A nanobody against a helix end in a Bacillota HTH domain protein

The end of a helix poses a mixed chemical problem: exposed backbone groups need hydrogen-bond partners, while the side chains around them offer both charge and nonpolar surface. On this target, a helix-turn-helix (HTH) domain protein from Bacillota, a helix ends in aspartate, tyrosine and phenylalanine and turns through a glycine, with the C-terminal stretch of the chain nearby. All structures and binding effects described here are computed, and none has been measured.

Target sequence: MERKVLIKCRGKQSRPELAKKLGITPQMLGALERGDRTPSLALAKTIADYFGVTVDEIFFNQKRNDTCLKITESTKEVI

Starting nanobody: QVQLQESGGGLVEAGGSLRLSCLGSGLTSSIRMMGWFRQAPGKEREFVASISTILGNTNYADSVKGRFTISRDNAKNTVYLQMSSLKPEDTAVYYCAGRLSLYEYVWGQGTQVTVSS

Structure prediction before any mutation:
């Protein structure tokens, strides 16, 4: 099952660019995005913390959620 | 339960510098990422910079790279935006924002920055 939230979080960055920042190989990042591998708990937390989201939102919420926001994207609400 | 308050805005000449502060209060442990946005008159709010409260990684809009620096003081629940080499096009209301989760954000009230030529 493709992990659409993770793919959207990467956005315009290439897999090599993001993988370097996350401390993994581009091949591992690709496998995570395609759903071919399940990340370790530690890796899942690192990636979620990098983007400021929950592990469930980025890896285990398999609803068709295709938005990953930098603080600027889709933030229309003012508190 | 989380409130953000900006300070440090004002009038500054082009080429000058200014430091904005954002103080978090309430349930600040729920904030995963903090950042700055700005909105100039007649324009949409745009991203400026962000910093993870957990890992410390930063991100910047292309228009401010090399001129602005975001930093955080964990002990004070405060995030700073050091702005240098200011240009008239940096004139805007600057908002502090905190990301709680994928879709949940908290916003400050905004502080005006005006850069005169």
């Amino acid at each position: 099952m493709e992990r659409k939230v993770l793919i959207k979080c990467r956005g315009k960055q290439s897999r090599p660019e993001l993988a370097k920042k996350l401390g993994i190989t581009p091949q591992m990042l690709g496998a995570l995005e395609r759903g071919d591998r399940t990340p370790s708990l530690a890796l899942a937390k690192t990636i979620a913390d990098y983007f400021g989201v929950t592990v469930d939102e980025i890896f285990f919420n398999q609803k068709r959620n295709d938005t990953c926001l930098k603080i600027t994207e889709s933030t229309k609400e003012v508190i | 339960q989380v409130q953000l308050q900006e300070s440090g805005g004002g009038l500054v000449e082009a080429g000058g510098s200014l430091r904005l502060s954002c103080l978090g209060s309430g349930l600040t442990s729920s904030i995963r990422m903090m950042g700055w946005f700005r909105q100039a008159p007649g324009k949409e709010r745009e991203f400026v910079a962000s910093i993870s409260t957990i890992l410390g990684n930063t991100n910047y809009a292309d228009s401010v790279k090399g001129r602005f620096t975001i930093s955080r003081d964990n002990a004070k629940n405060t995030v700073y935006l050091q702005m240098s080499s200011l240009k008239p096009e940096d004139t805007a209301v600057y908002y502090c924002a905190g990301r709680l989760s994928l879709y949940e954000y908290v916003w400050g009230q905004g502080t005006q920055v005006t850069v005169s030529s």

Residues are numbered sequentially along each chain, without an antibody numbering scheme. At the start, the nanobody's CDR2 lies against target D49 and Y50, CDR1 against F51 through V53, and CDR3 against a surface that includes F51, V5, E57 and the C-terminal stretch. Each step makes one or two substitutions in the working design, the best nanobody so far, and is compared with it.

The first step, V106I in CDR3, leaves predicted binding about the same. Neither valine nor the slightly longer isoleucine holds a steady contact with the target, so although the pose shifts, the added carbon appears to have little to work with. V106 stays.

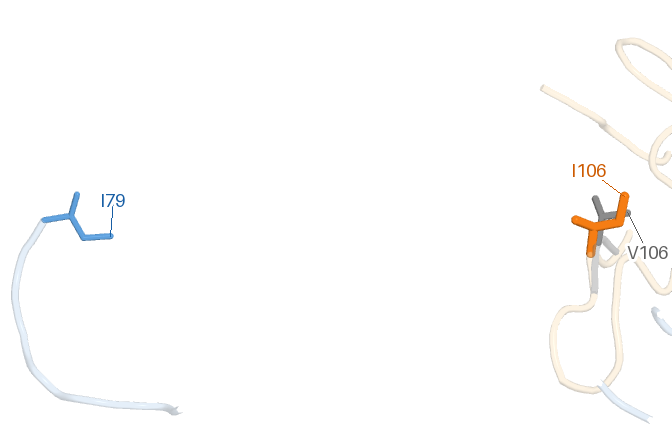
V106I near target I79, with the old side chain gray, the new one orange and target residues blue, as in all the close-ups. Here and below, any dashes link polar atoms that lie close in one sampled model; some don't hold up in repeat predictions, and the text doesn't count them.

Pairing N57Q in CDR2 with R99P in CDR3 makes the nanobody far less likely to bind, by the model. Binder N57 had rested on target Y50 and hydrogen-bonded to its backbone, while R99 had bonded to the backbone of target F51. The variant has no reliable pose. Proline cannot replace arginine as a donor, and glutamine moves the amide outward, but the two effects cannot be separated. Both substitutions are dropped.

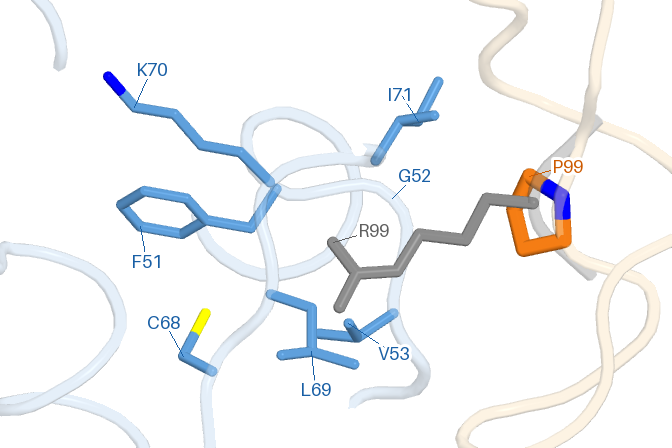
R99P, with the variant laid onto the earlier design's pose, beside target F51 to V53 and C68 to I71.

S52T in CDR2 is predicted to diminish binding sharply. The serine only grazes target D49, yet with threonine the model finds no convincing placement for the nanobody. The contacts do not explain so large an effect, though the added methyl may crowd the loop. Serine is kept.

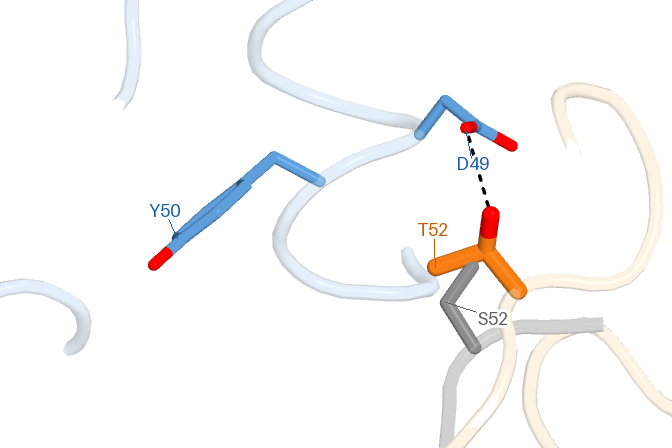
S52T beside target D49 and Y50.

With Y103L in CDR3, the modelled interface improves. The tyrosine had hydrogen-bonded to target N65 and lain against N65 and T67. In a shifted pose, leucine meets target C68, I71 and T72 instead. A compact aliphatic group seems to suit this more nonpolar patch well enough to outweigh the lost hydrogen bond. L103 enters the working design.

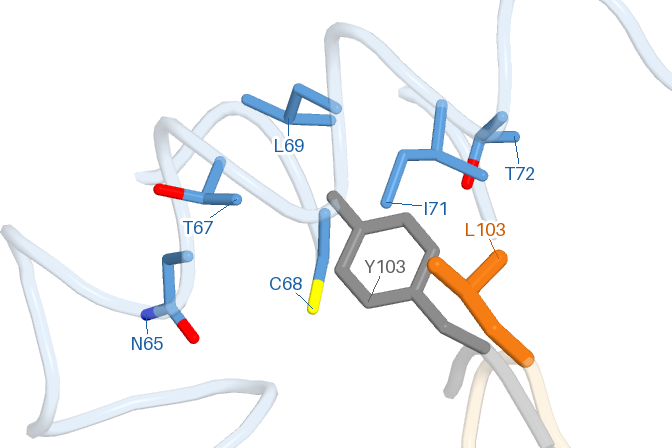
Y103L among target N65, T67, C68, L69, I71 and T72.

Next door, L102M is expected to hurt binding. Leucine sits against target V5, V53, E57 and C68, and its backbone hydrogen-bonds to E57. Methionine preserves all of this except the contact with C68. The branched leucine probably fills this largely hydrophobic site better than a slender, flexible chain does, and it remains.

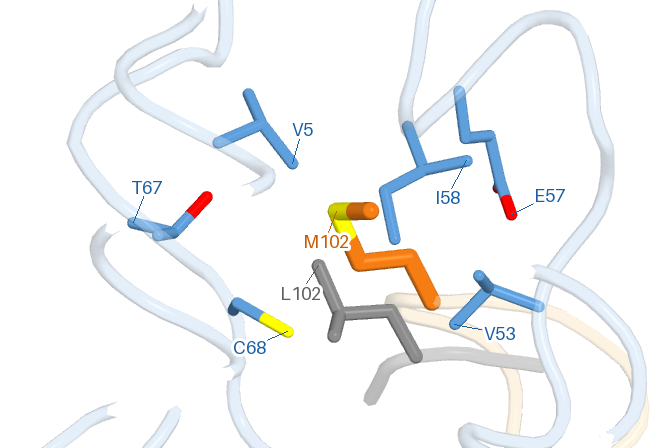
L102M with target V5, V53, E57, I58, T67 and C68.

The M33V variant, altered in CDR1, is predicted to bind much more weakly. In the working design the methionine lies against target F51 and I79, whereas valine yields no dependable pose. Although also hydrophobic, valine may be too short to reach those partners. The substitution is discarded.

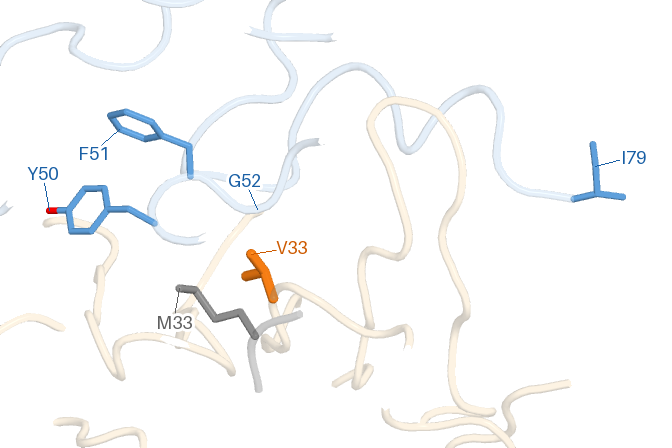
M33V near target Y50, F51, G52 and I79.

M33Y, at the same position, is also expected to hurt badly. The methionine's contacts with target F51 and I79 again give way to an uncertain pose. Since both a smaller branched residue and a larger aromatic one fare poorly, the site seems to need methionine's combination of reach and flexibility. M33 is retained.

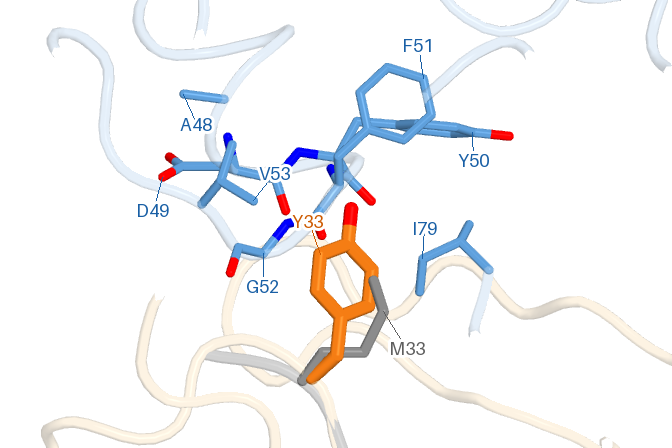
M33Y, with the variant laid onto the earlier design's pose, beside target A48 to V53 and I79.

Under R32K in CDR1, the modelled interface deteriorates severely. Arginine lies across target G52 and V53, in the turn after the helix, while lysine touches only G52. Both are positively charged, so the difference more likely comes from arginine's length and its flat guanidinium group, which can cover more of the turn. R32 stays in place.

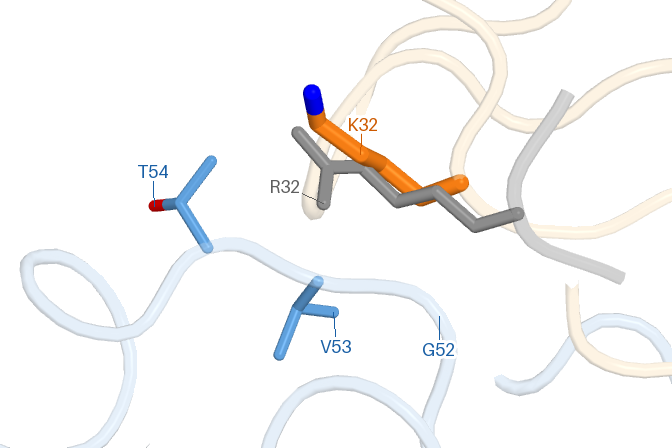
R32K against target G52, V53 and T54.

N57F in CDR2 is predicted to boost binding. The side chain gives up its hydrogen bond to the backbone of target Y50, but the ring still rests on Y50 and extends to T46, one helical turn earlier. Elsewhere, binder S52 now presses against and hydrogen-bonds to target D49, and R32 reaches target T54, while binder L55 loses touch with Y50. A broad ring spanning this helix face plausibly helps seat the whole loop. F57 is carried forward.

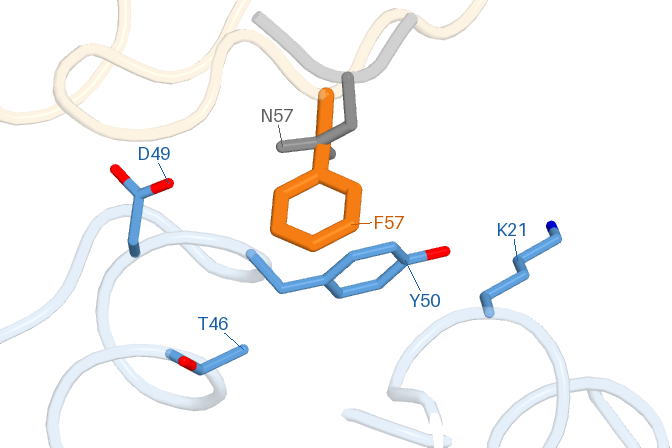
N57F beside target K21, T46, D49 and Y50.

Made together, G35I in CDR1 and T53A in CDR2 give a nanobody that is predicted to bind more tightly. Binder position 35 remains peripheral, brushing target I71 as glycine and V78 as isoleucine. Binder position 53 hydrogen-bonds to target D49 through its backbone, which alanine does just as threonine did. Binder N59 gains a hydrogen bond to target Y50, and L103 gains contact with target T67. The benefit may therefore be indirect, and neither substitution can be credited alone. Both join the working design.

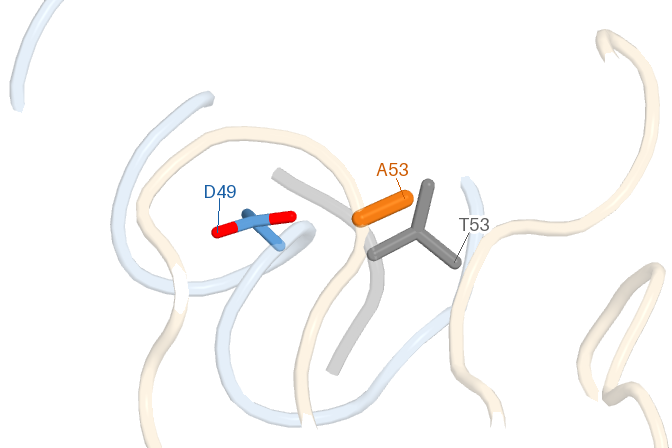
T53A next to target D49.

R32S makes binding much less likely, by the model. Serine, like lysine, keeps contact with target G52 and loses V53. The pose shifts, costing binder N59 its hydrogen bonds to target K21 and Y50, and binder R99 its contact with G52. This suggests that arginine's coverage of the turn also steadies other parts of the interface. The working design keeps R32.

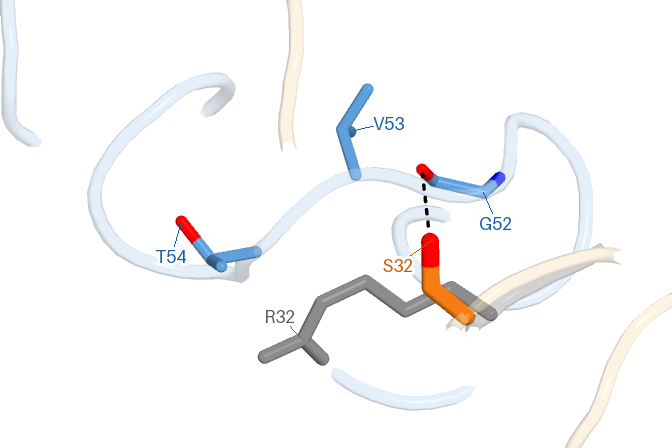
R32S against target G52, V53 and T54.

When S101R and L102W are combined in CDR3, the modelled interface deteriorates greatly. Serine had only skimmed target G52, V53 and E57, and the new arginine forms a salt bridge with E57. Tryptophan keeps V53 and the backbone bond to E57, but trades target V5 and C68 for K8 and C9. In the shifted pose, binder N59 loses its bond to target K21 and L103 leaves target T67. The bulky indole may fit the leucine site poorly, though arginine could share the blame. Despite the salt bridge, neither is adopted.

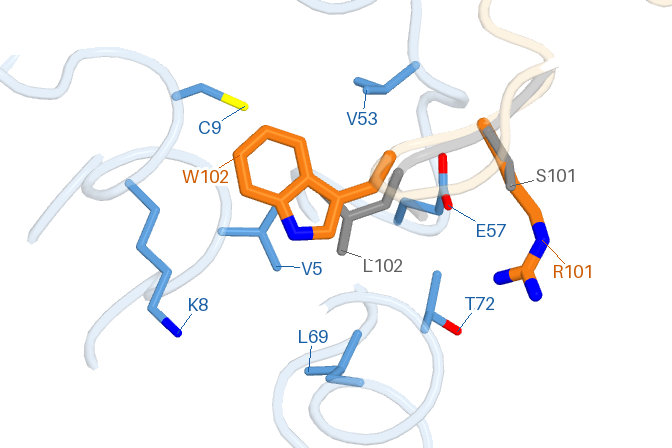
L102W and S101R, with the old binder laid onto the new pose, among target V5, K8, C9, V53, E57, L69 and T72.

I54L in CDR2 has no appreciable effect on predicted binding. The pose moves, but both isomers lie against target D49 and hydrogen-bond to it through the backbone, an interaction that need not depend on where the side chain branches. I54 stays.

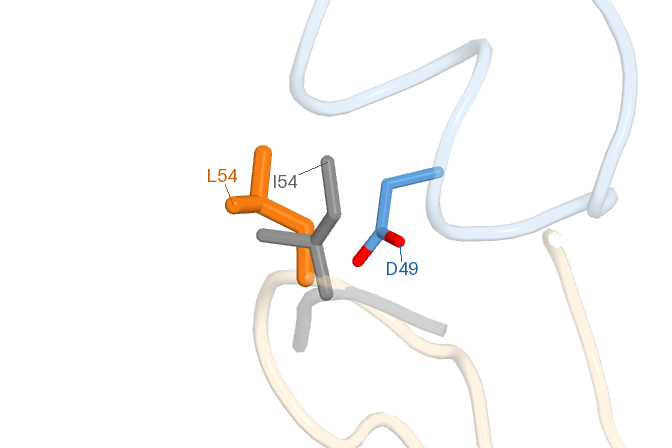
I54L beside target D49.

I54R is likewise expected neither to help nor to hurt. Arginine keeps the same interactions with target D49 and also touches target K45, while a shift in pose separates binder L102 from target C68 and L103 from T67. Gains and losses may offset each other, and the backbone seems to matter more here than the side chain. The working design is unchanged.

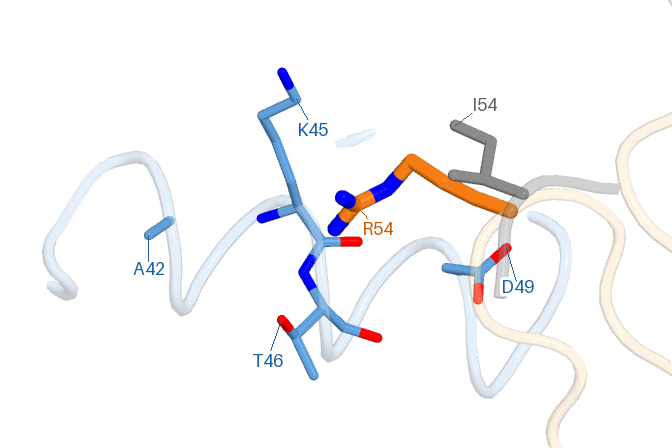
I54R with target A42, K45, T46 and D49.

F57N, which restores the starting residue, is predicted to weaken binding greatly. Asparagine touches target Y50 but not T46, and it does not recover its original hydrogen bond. The pose shifts, and the links from binder N59 to target K21 and from L103 to target T67 disappear. The ring thus appears to remain important alongside I35 and A53, and it is kept.

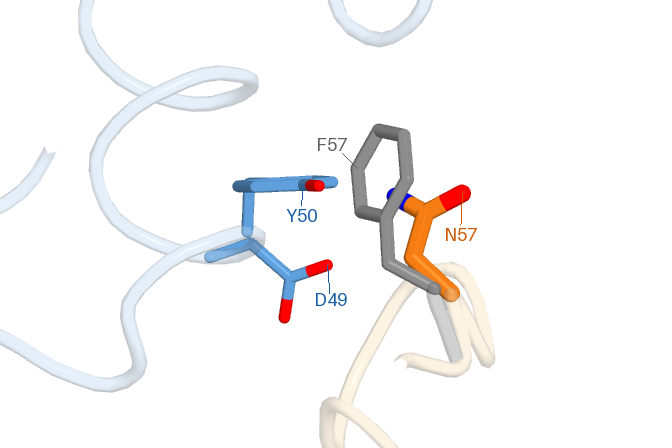
F57N, with the old binder laid onto the new pose, beside target D49 and Y50.

With F57L, the nanobody is far less likely to bind, by the model. Leucine also retains target Y50 and misses T46, and as the pose shifts, binder L102 loses target C68. Hydrophobicity alone seems insufficient: of the residues tried here, only phenylalanine is seen to span both T46 and Y50. F57 remains.

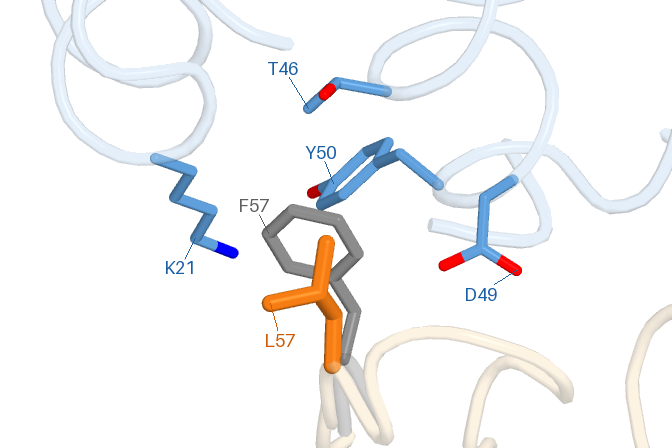
F57L beside target K21, T46, D49 and Y50.

The best design overall carries G35I, T53A, N57F and Y103L. It is predicted to bind much more tightly than the starting nanobody, and its interface is modelled with confidence.

Final nanobody: QVQLQESGGGLVEAGGSLRLSCLGSGLTSSIRMMIWFRQAPGKEREFVASISAILGFTNYADSVKGRFTISRDNAKNTVYLQMSSLKPEDTAVYYCAGRLSLLEYVWGQGTQVTVSS

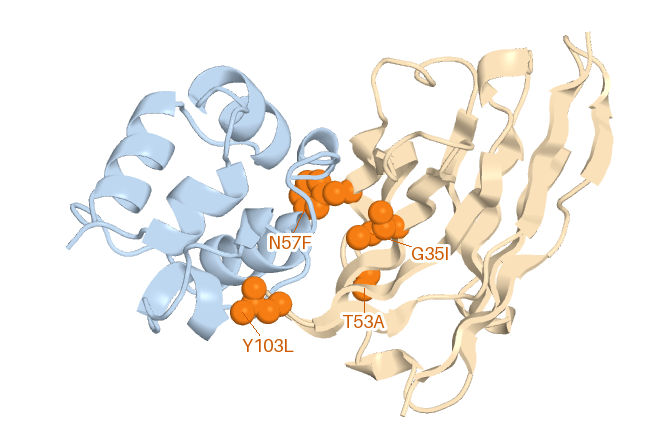
The whole final complex, with the target pale blue, the binder pale orange and the side chains that differ from the start as orange spheres.

On this target, the predictions favor a binder that grips the helix end and the turn beyond it. Target D49 takes hydrogen bonds from binder S52 and from the backbone of binder residues 53 to 55, with latitude in the side chain at 54. Target T46 and Y50 favor a phenylalanine ring at binder position 57, beside N59, which bonds to target K21 and Y50. Around target F51, G52 and V53, the preferred side chains are a flexible methionine at 33 and arginine at 32, with R99 bonding to the F51 backbone. Leucine at 102 suits the site formed by target V5, V53, E57 and C68, and leucine is preferred to tyrosine at 103, where it finally rests on target T67. Framework F47 adds contact with target E77 and V78.

The predictions argue against threonine at binder position 52, lysine or serine at 32, valine or tyrosine at 33, asparagine or leucine at 57, and methionine at 102. N57Q with R99P and S101R with L102W are disfavored as pairs. At these central positions, side-chain shape appears to count for more than matching the charge or hydrophobicity of the residue being replaced.